Side-chain preferences of a minibinder against the copper chaperone PCu(A)C

The surface covered by the binder lay across several β-strands of PCu(A)C, a copper chaperone from a Deltaproteobacteria bacterium, and extended over neighbouring loops to a helix near the C-terminus. It was rich in methionine, with scattered charged residues. The 66-residue minibinder met it with a short strand and its second and third helices.

Target sequence: MVTRLVFHSITTNKNNKENYMFQMKNFIQNVMLISSLLLLSGCTKAVQDPHAEMLQKIHVHGAWVRAVPAVSHISAAYLTLINHGEQEDQLLSVETELAKVVEMHNVKKTDGMMSMFPVPFIPVPARGEQNLKPGSYHIMLINLNQTPRIGEEYKLLLHFKHAGIVKVSAHVKEGQLMKNEMNHGSADSQ

Starting binder sequence: QKTYSFNIDDDDDLDSAFDGDGEDLDARVFFMAEQLLEMIESGKDKKARKKFRKIIRLFEKRLRRQ

In silico complex, binder last:
């Protein structure tokens, strides 16, 4: 008698449905979690809102603005763009309250000639990155509204063709090498 | 849209960079300073150090005239 009751409980259709639904739900959740972890393996940055970060294909790393003397009306911003998407994206424009005019530039070096020229966009390869750094692609800040000082931060609005608007804070960094060269230039005269 | 150029091997190119004024001068000086700093950081180019010091001297001279 006990054997028949146990056998009946095991074979109910309700238990099979609940197990299938539970297994399918866990499978979907596990696939989503594994996919997110695999995509993040190359990009281990602190995530403030993990759900928002998973939806956004473009991540920005290491944004900074060069500190300049008060007599300078120009600076630049530098950063790394990381594209987690399957398509190339393009940085189309940048906005900031720090400058009246913001342009994107690149640098070309040929036989000792160095040229800086404006570009209509900065490409970010699919599943790749683009480094905006001195001597390459960068953001020119022209006709500064104020002198960027070390310890300050300025917001940049980056407009992408596919990702839309990405907001970042850029730290103002000192040109420490420039400071050292001025102090040590005479001593290093050779 | 403007293109700014200079030749690291040509000292006259550096002197002519200070002939203008305003926004063009500021952009040209900034570009040259950034490129020379990059070269110094990357490989200790003696020519780049000399030109960087010359830029600083020319910029200081311009400030004294203001």
């Amino acid at each position: 008698m006990v054997t028949r009751l146990v056998f009946h409980s095991i074979t109910t259709n309700k238990n099979n449905k609940e197990n299938y639904m539970f297994q399918m739900k866990n499978f979907i959740q596990n696939v989503m979690l594994i996919s997110s972890l695999l995509l993040l393996s190359g990009c281990t940055k602190a995530v403030q809102d993990p759900h928002a970060e998973m939806l956004q294909k473009i991540h920005v790393h290491g944004a900074w603005v060069r500190a300049v003397p008060a007599v300078s009306h120009i600076s630049a911003a530098y950063l790394t763009l990381i594209n987690h998407g399957e398509q190339e994206d393009q940085l189309l424009s940048v906005e900031t309250e720090l400058a009246k005019v913001v342009e994107m530039h690149n640098v070309k070096k040929t036989d000792g000639m160095m040229s800086m020229f404006p570009v209509p966009f900065i490409p970010v390869p699919a599943r790749g990155e683009q480094n905006l750094k001195p001597g390459s692609y960068h953001i020119m800040l022209i006709n500064l509204n104020q002198t960027p000082r070390i310890g300050e931060e300025y917001k940049l609005l980056l407009h992408f063709k596919h990702a839309g608007i990405v907001k970042v804070s850029a730290h103002v960094k000192e040109g420490q090498l420039m400071k050292n060269e001025m102090n040590h230039g005479s001593a290093d005269s050779q | 849209q403007k293109t700014y150029s200079f030749n690291i091997d040509d000292d006259d190119d550096l002197d002519s960079a200070f002939d203008g004024d305003g926004e063009d001068l500021d952009a040209r000086v900034f570009f040259m300073a950034e490129q020379l700093l990059e070269m110094i950081e990357s490989g200790k180019d003696k020519k780049a150090r000399k030109k960087f010091r010359k830029i600083i001297r020319l910029f200081e001279k311009r400030l004294r005239r203001q």

Nothing was measured in the laboratory: every structure and every effect described here was computed. Each mutant was made from, and compared with, the best design up to that point, called the working design.

The first mutant was N7F/E38R. Binder Asn7, just past the strand, rested on target Met113, while Glu38 in the second helix grazed target Pro134. Here the mutations sharply lowered predicted binding and were discarded. No reliable complex emerged, and the loss could not be assigned to either change.

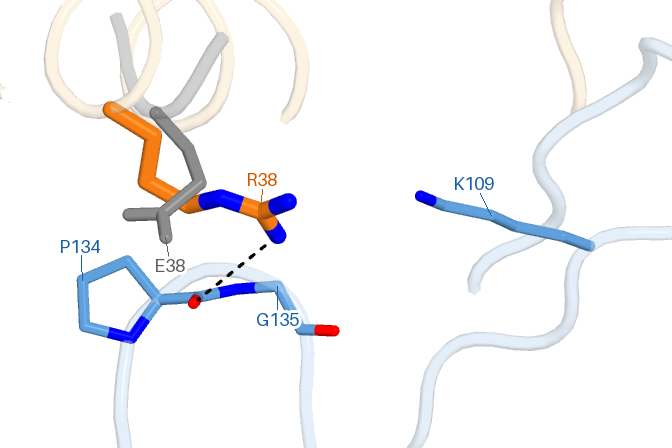
E38R near target Lys109, Pro134 and Gly135, with the old side chain in gray, the new one in orange and target residues in blue. These views use one predicted model apiece and draw its polar contacts as dashes; only those that persist from model to model count as bonds in the text.

M39F replaced a second-helix methionine that lay against target Met114. By the model's reckoning, this mutant was a far weaker binder than the working design. It could not be placed with confidence, perhaps because a rigid ring did not fit where a flexible chain had.

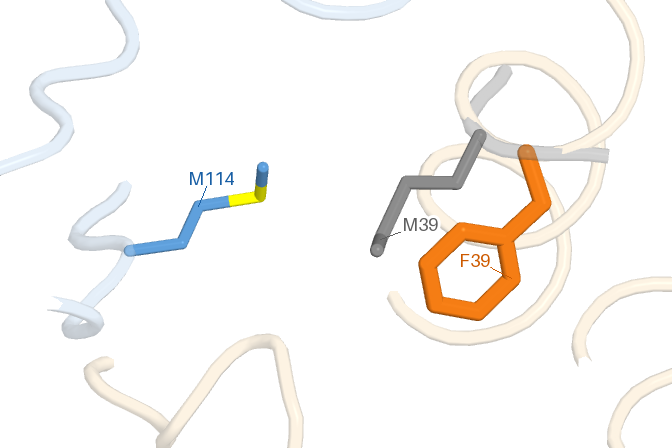
M39F beside target Met114.

S5E altered a strand serine that touched and hydrogen-bonded to target Ser115. Essentially no effect on affinity was expected, and the serine was retained. Glutamate kept the contact without the hydrogen bond, and some packing elsewhere lapsed, suggesting that this side-chain bond was dispensable.

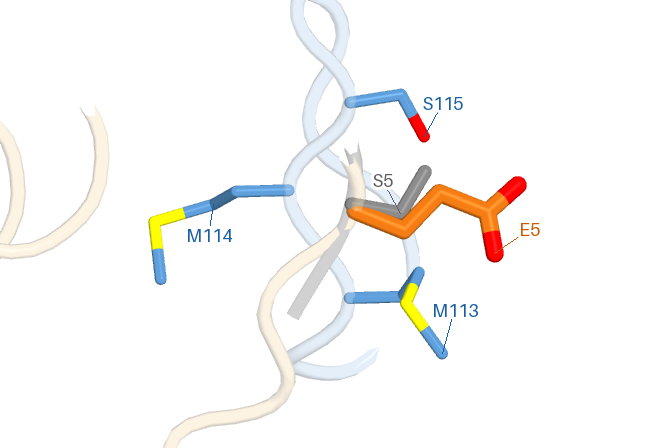
S5E with target Met113, Met114 and Ser115.

R49Y removed a third-helix arginine that formed a salt bridge with target Glu181. The exchange was predicted to be neutral toward the target and was not adopted. Tyrosine found no lasting partner, and binder Leu37 and Ile40 lost contacts with the target helix, so the bridge appeared to contribute little.

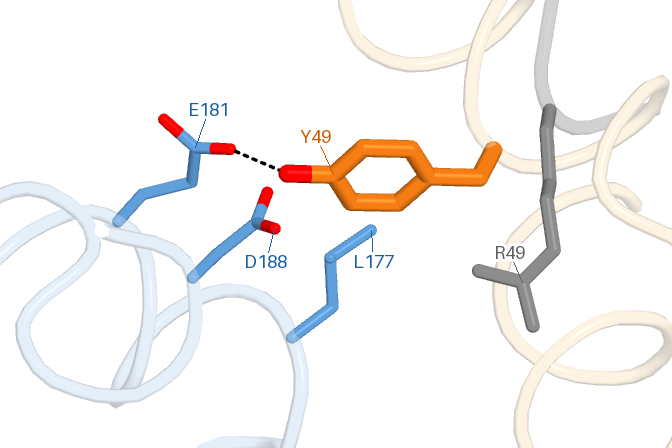
R49Y with target Leu177, Glu181 and Asp188.

Q1F/S5Y/E34Q/E38L spanned the N-terminus, strand and second helix. Binder Gln1 and Glu38 skimmed target Pro118 and Pro134, respectively, and Ser5 bonded to target Ser115. Binder Glu34 formed a salt bridge with target Arg66 and a hydrogen bond with target Tyr78. Here computed binding fell steeply, and the set was rejected. No dependable pose remained. Loss of the charge facing Arg66 was a plausible cause, but it was never tested alone.

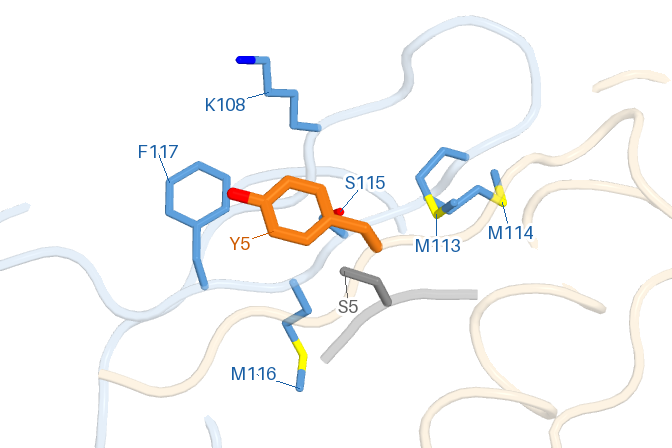
S5Y, with the mutant laid onto the earlier design's pose, near target Lys108 and Met113 to Phe117.

F30N changed a second-helix phenylalanine seated among target Arg66, Ile74, Ser75, Ala76 and Met140. The model judged this mutant a much weaker binder than the working design and gave it no convincing position. A small polar amide probably could not replace the ring's broad cover of this largely nonpolar patch.

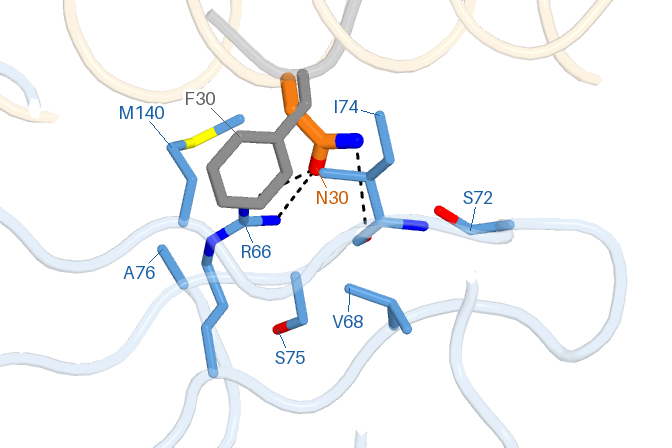
F30N among target Arg66, Ile74, Ser75, Ala76 and Met140.

R53D reversed the charge of a third-helix residue lying against target Gly185. No appreciable effect on affinity was expected, and arginine stayed. Aspartate made no persistent contact, and the binder shifted, bringing its Glu34 onto target Pro134 while giving up contacts with target Ile142, Glu181 and Met182. This edge of the interface seemed tolerant of change.

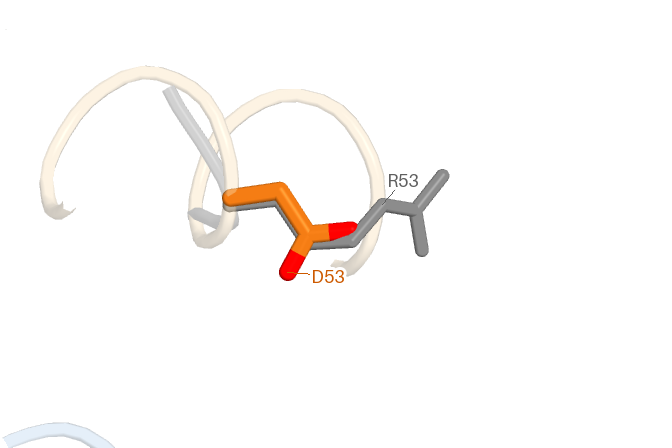
R53D, with the old binder laid onto the new pose and no target residue near enough to draw.

E38L was next made alone, replacing the glutamate that only brushed target Pro134. Its modelled effect on the interaction was favorable, and the mutant became the working design. Leucine settled onto Pro134, as did binder Glu34, although the backbone hydrogen bond from binder Ile8 to target Gly112 was lost. A nonpolar side chain presumably suited the proline ring better. The result also suggested that the earlier set containing E38L had failed through its other changes.

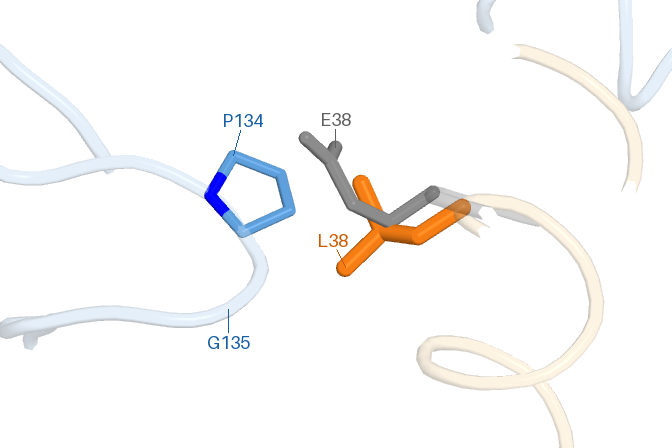
E38L beside target Pro134 and Gly135.

L63K exchanged a leucine near the end of the third helix that touched target Val71. Here the mutation raised predicted binding and was carried forward. Lysine still lay against Val71, and binder Asp26 gained a hydrogen bond to the backbone of target His73. The lysine's hydrocarbon stem may have preserved the packing while its charged tip better suited the surrounding water.

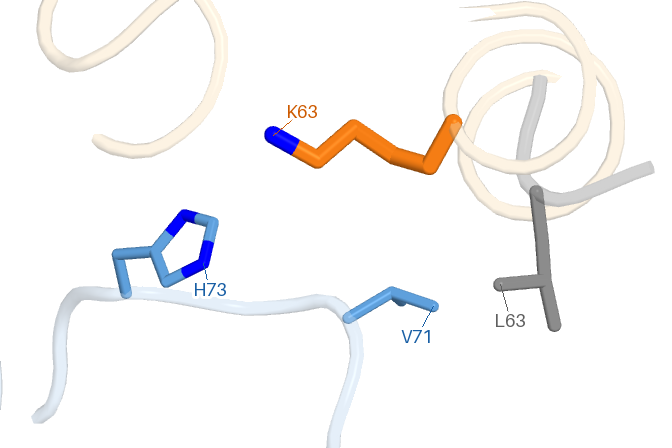
L63K with target Val71 and His73.

I40T altered a second-helix isoleucine in contact with target Leu177 and Glu181. By the model's estimate, the mutant bound more weakly than the working design, and it was dropped. Threonine held neither contact, probably being too short and polar to pack against the target helix.

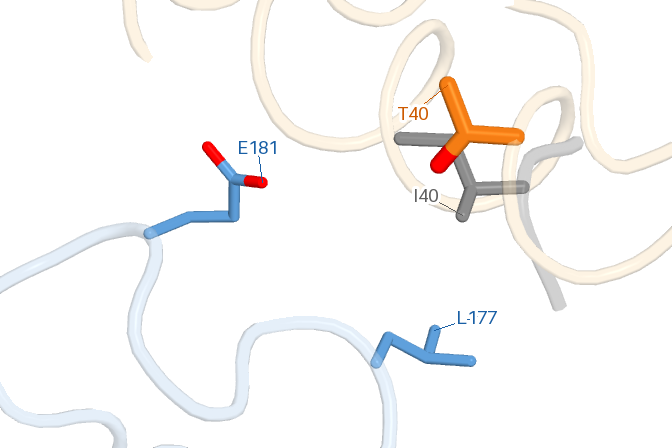
I40T with target Leu177 and Glu181.

F6V/D26E combined strand and second-helix changes. Binder Phe6 met target Met114 through both its side chain and a backbone hydrogen bond, while Asp26 bonded to the backbone of target His73 and touched target Ile74. The predicted effect on affinity was beneficial, and both mutations were kept. Valine retained only the backbone bond. Glutamate preserved the aspartate's contacts and added packing and a further hydrogen bond to His73. Its longer reach was a likely source of the gain, although the pair was not separated here.

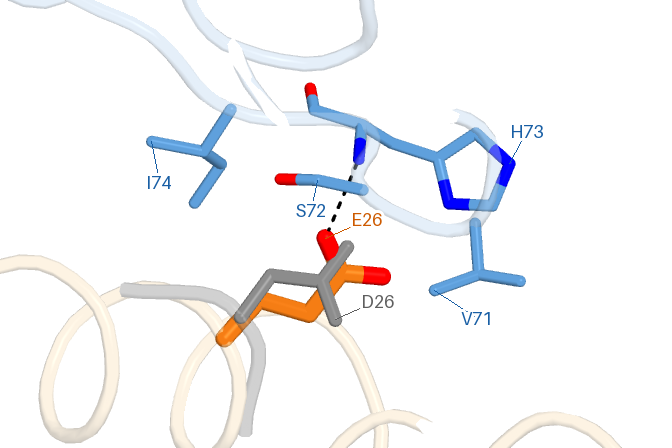
D26E with target Val71, Ser72, His73 and Ile74.

F31E replaced a second-helix ring resting on target Val107, Met114, Ser115 and Met116. The change was computed to be strongly unfavorable and was rejected. No trustworthy pose was found, consistent with the cost of burying a carboxylate among valine and methionine side chains.

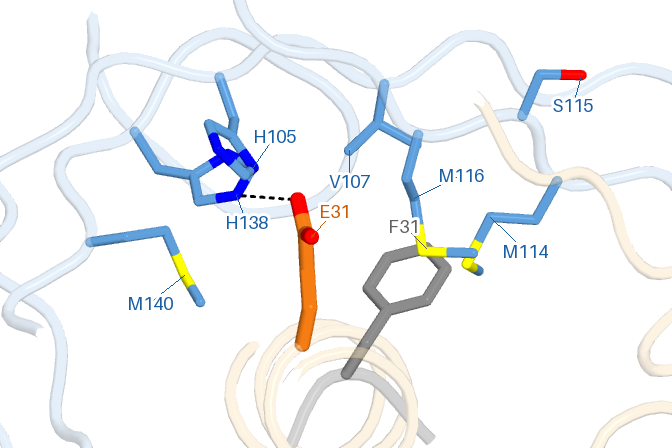
F31E among target Val107, Met114, Ser115 and Met116.

K2V/K46I removed two binder lysines. Lys2, ahead of the strand, lightly touched target His105 and Met116 to Pro118, and Lys46 in the third helix just reached target Gln190. Here predicted binding dropped greatly, so both lysines stayed. The complex became uncertain, an outcome that such faint contacts did not explain.

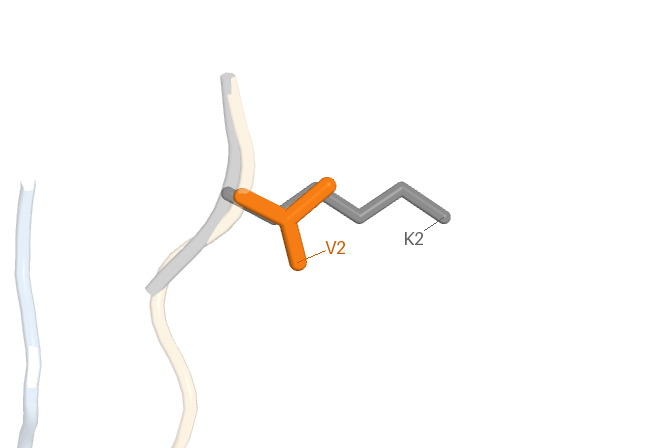
K2V, with no target residue close enough to be shown.

I8P/A27M/L37R/E41Q changed the loop after the strand and the second helix. Binder Leu37 lay against target Leu177 and Met178. The others made only glancing contacts: Ile8 with target Met114, Ala27 with target Ile74 and Met116, and Glu41 with target Leu177. The model rated this mutant a stronger binder, and it became the working design. Pro8 now rested on Met114 and Gln41 on Leu177, while Met27 reached across target Ile74, Met116, Met140 and Ile142. Arg37 touched Leu177 and target Arg66, despite the latter's like charge, and binder Glu60 gained contact with target Pro69. Methionine may have filled nonpolar space that alanine left empty, but no single mutation could be credited.

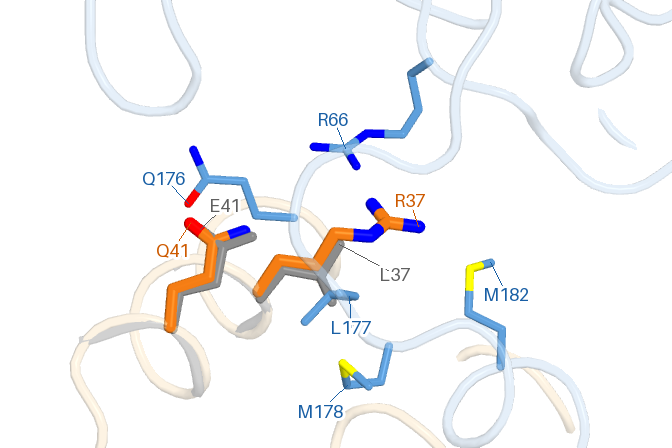
L37R/E41Q with target Arg66, Gln176, Leu177, Met178 and Met182.

Y4G/E23P/R37I/F59L involved the strand and both contacting helices. Binder Tyr4 packed against target Met116 and paired with its backbone. Glu23 touched target Ile142, Arg37 met target Arg66 and Leu177, and Phe59 covered target Val71 and Ser72. The expected effect on affinity was severely detrimental, and the set was discarded. No credible pose remained. Glycine could have loosened the strand and proline disturbed the helix, but the individual effects were unresolved.

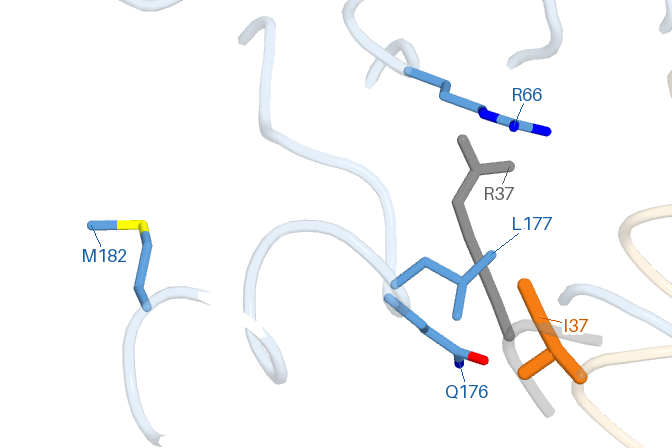
R37I with target Arg66, Gln176, Leu177 and Met182.

E60F replaced the third-helix glutamate lying on target Pro69. It was modelled as neither favorable nor unfavorable and was not retained. The ring touched both Pro69 and target Val71, so extra contact with this loop was apparently not enough to help.

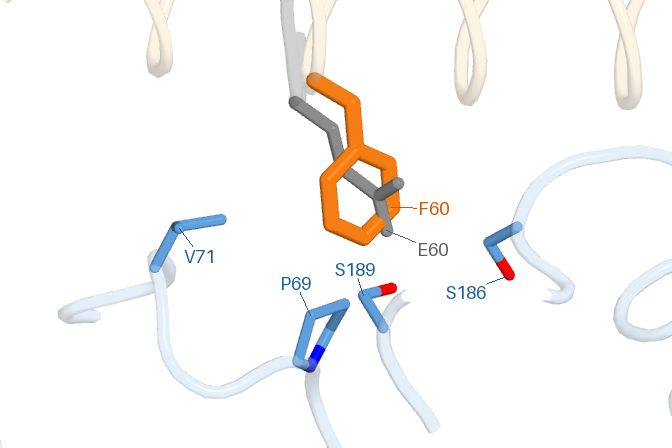
E60F with target Pro69, Val71, Ser186 and Ser189.

V6F/G43S/K44G/E60L restored the strand phenylalanine and altered the end of the second helix, the following loop and the third helix. Binder Val6 paired with the backbone of target Met114 and Glu60 touched target Pro69, whereas Gly43 and Lys44 had no stable target partner. Here the mutations raised computed binding, and all were kept. Phe6 maintained the backbone bond, Ser43 and Gly44 made no steady contact, and Leu60 only grazed target Pro69 and Val71. Binder Ser5 gained contact with target Met113, but binder Met27 and Phe59 lost some packing. The contacts did not account for the improvement.

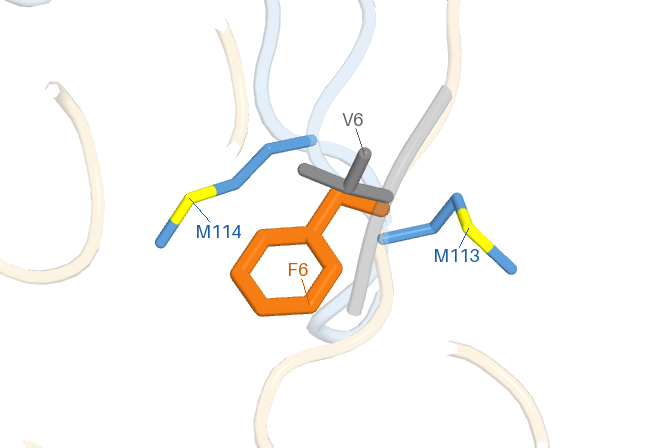
V6F beside target Met113 and Met114.

This mutant was the best design overall, with a confidently modelled interface and predicted binding far above that of the starting design. It carried I8P/D26E/A27M/L37R/E38L/E41Q/G43S/K44G/E60L/L63K.

Final binder sequence: QKTYSFNPDDDDDLDSAFDGDGEDLEMRVFFMAEQLRLMIQSSGDKKARKKFRKIIRLFLKRKRRQ

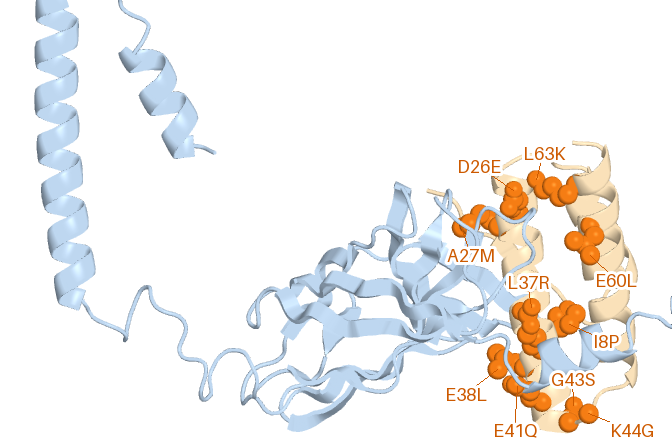
The whole final complex, with the target in pale blue, the binder in pale orange and side chains that differ from the start as orange spheres.

Taken together, the predictions favored a binder with aromatic rings at positions 30 and 31, covering the nonpolar face of the target's strands, and a strand of its own paired through the backbone at positions 4 and 6 with target Met116 and Met114. Single mutations supported leucine at binder position 38 against target Pro134, isoleucine over threonine at 40 against target Leu177, and lysine at 63 beside target Val71. Less certain, because the evidence came from combined mutations, were glutamate at 26 for target His73, methionine at 27 for target Ile74, Met140 and Ile142, and glutamate at 34 for target Arg66 and Tyr78.

Binder positions 5, 49, 53 and 60 tolerated the single substitutions tried. The predictions argued against polar or charged replacements for the central phenylalanines and against a ring in place of binder Met39. More tentatively, they disfavored glycine in the strand, proline at binder position 23, and exchanging binder Lys2 and Lys46 together for nonpolar residues.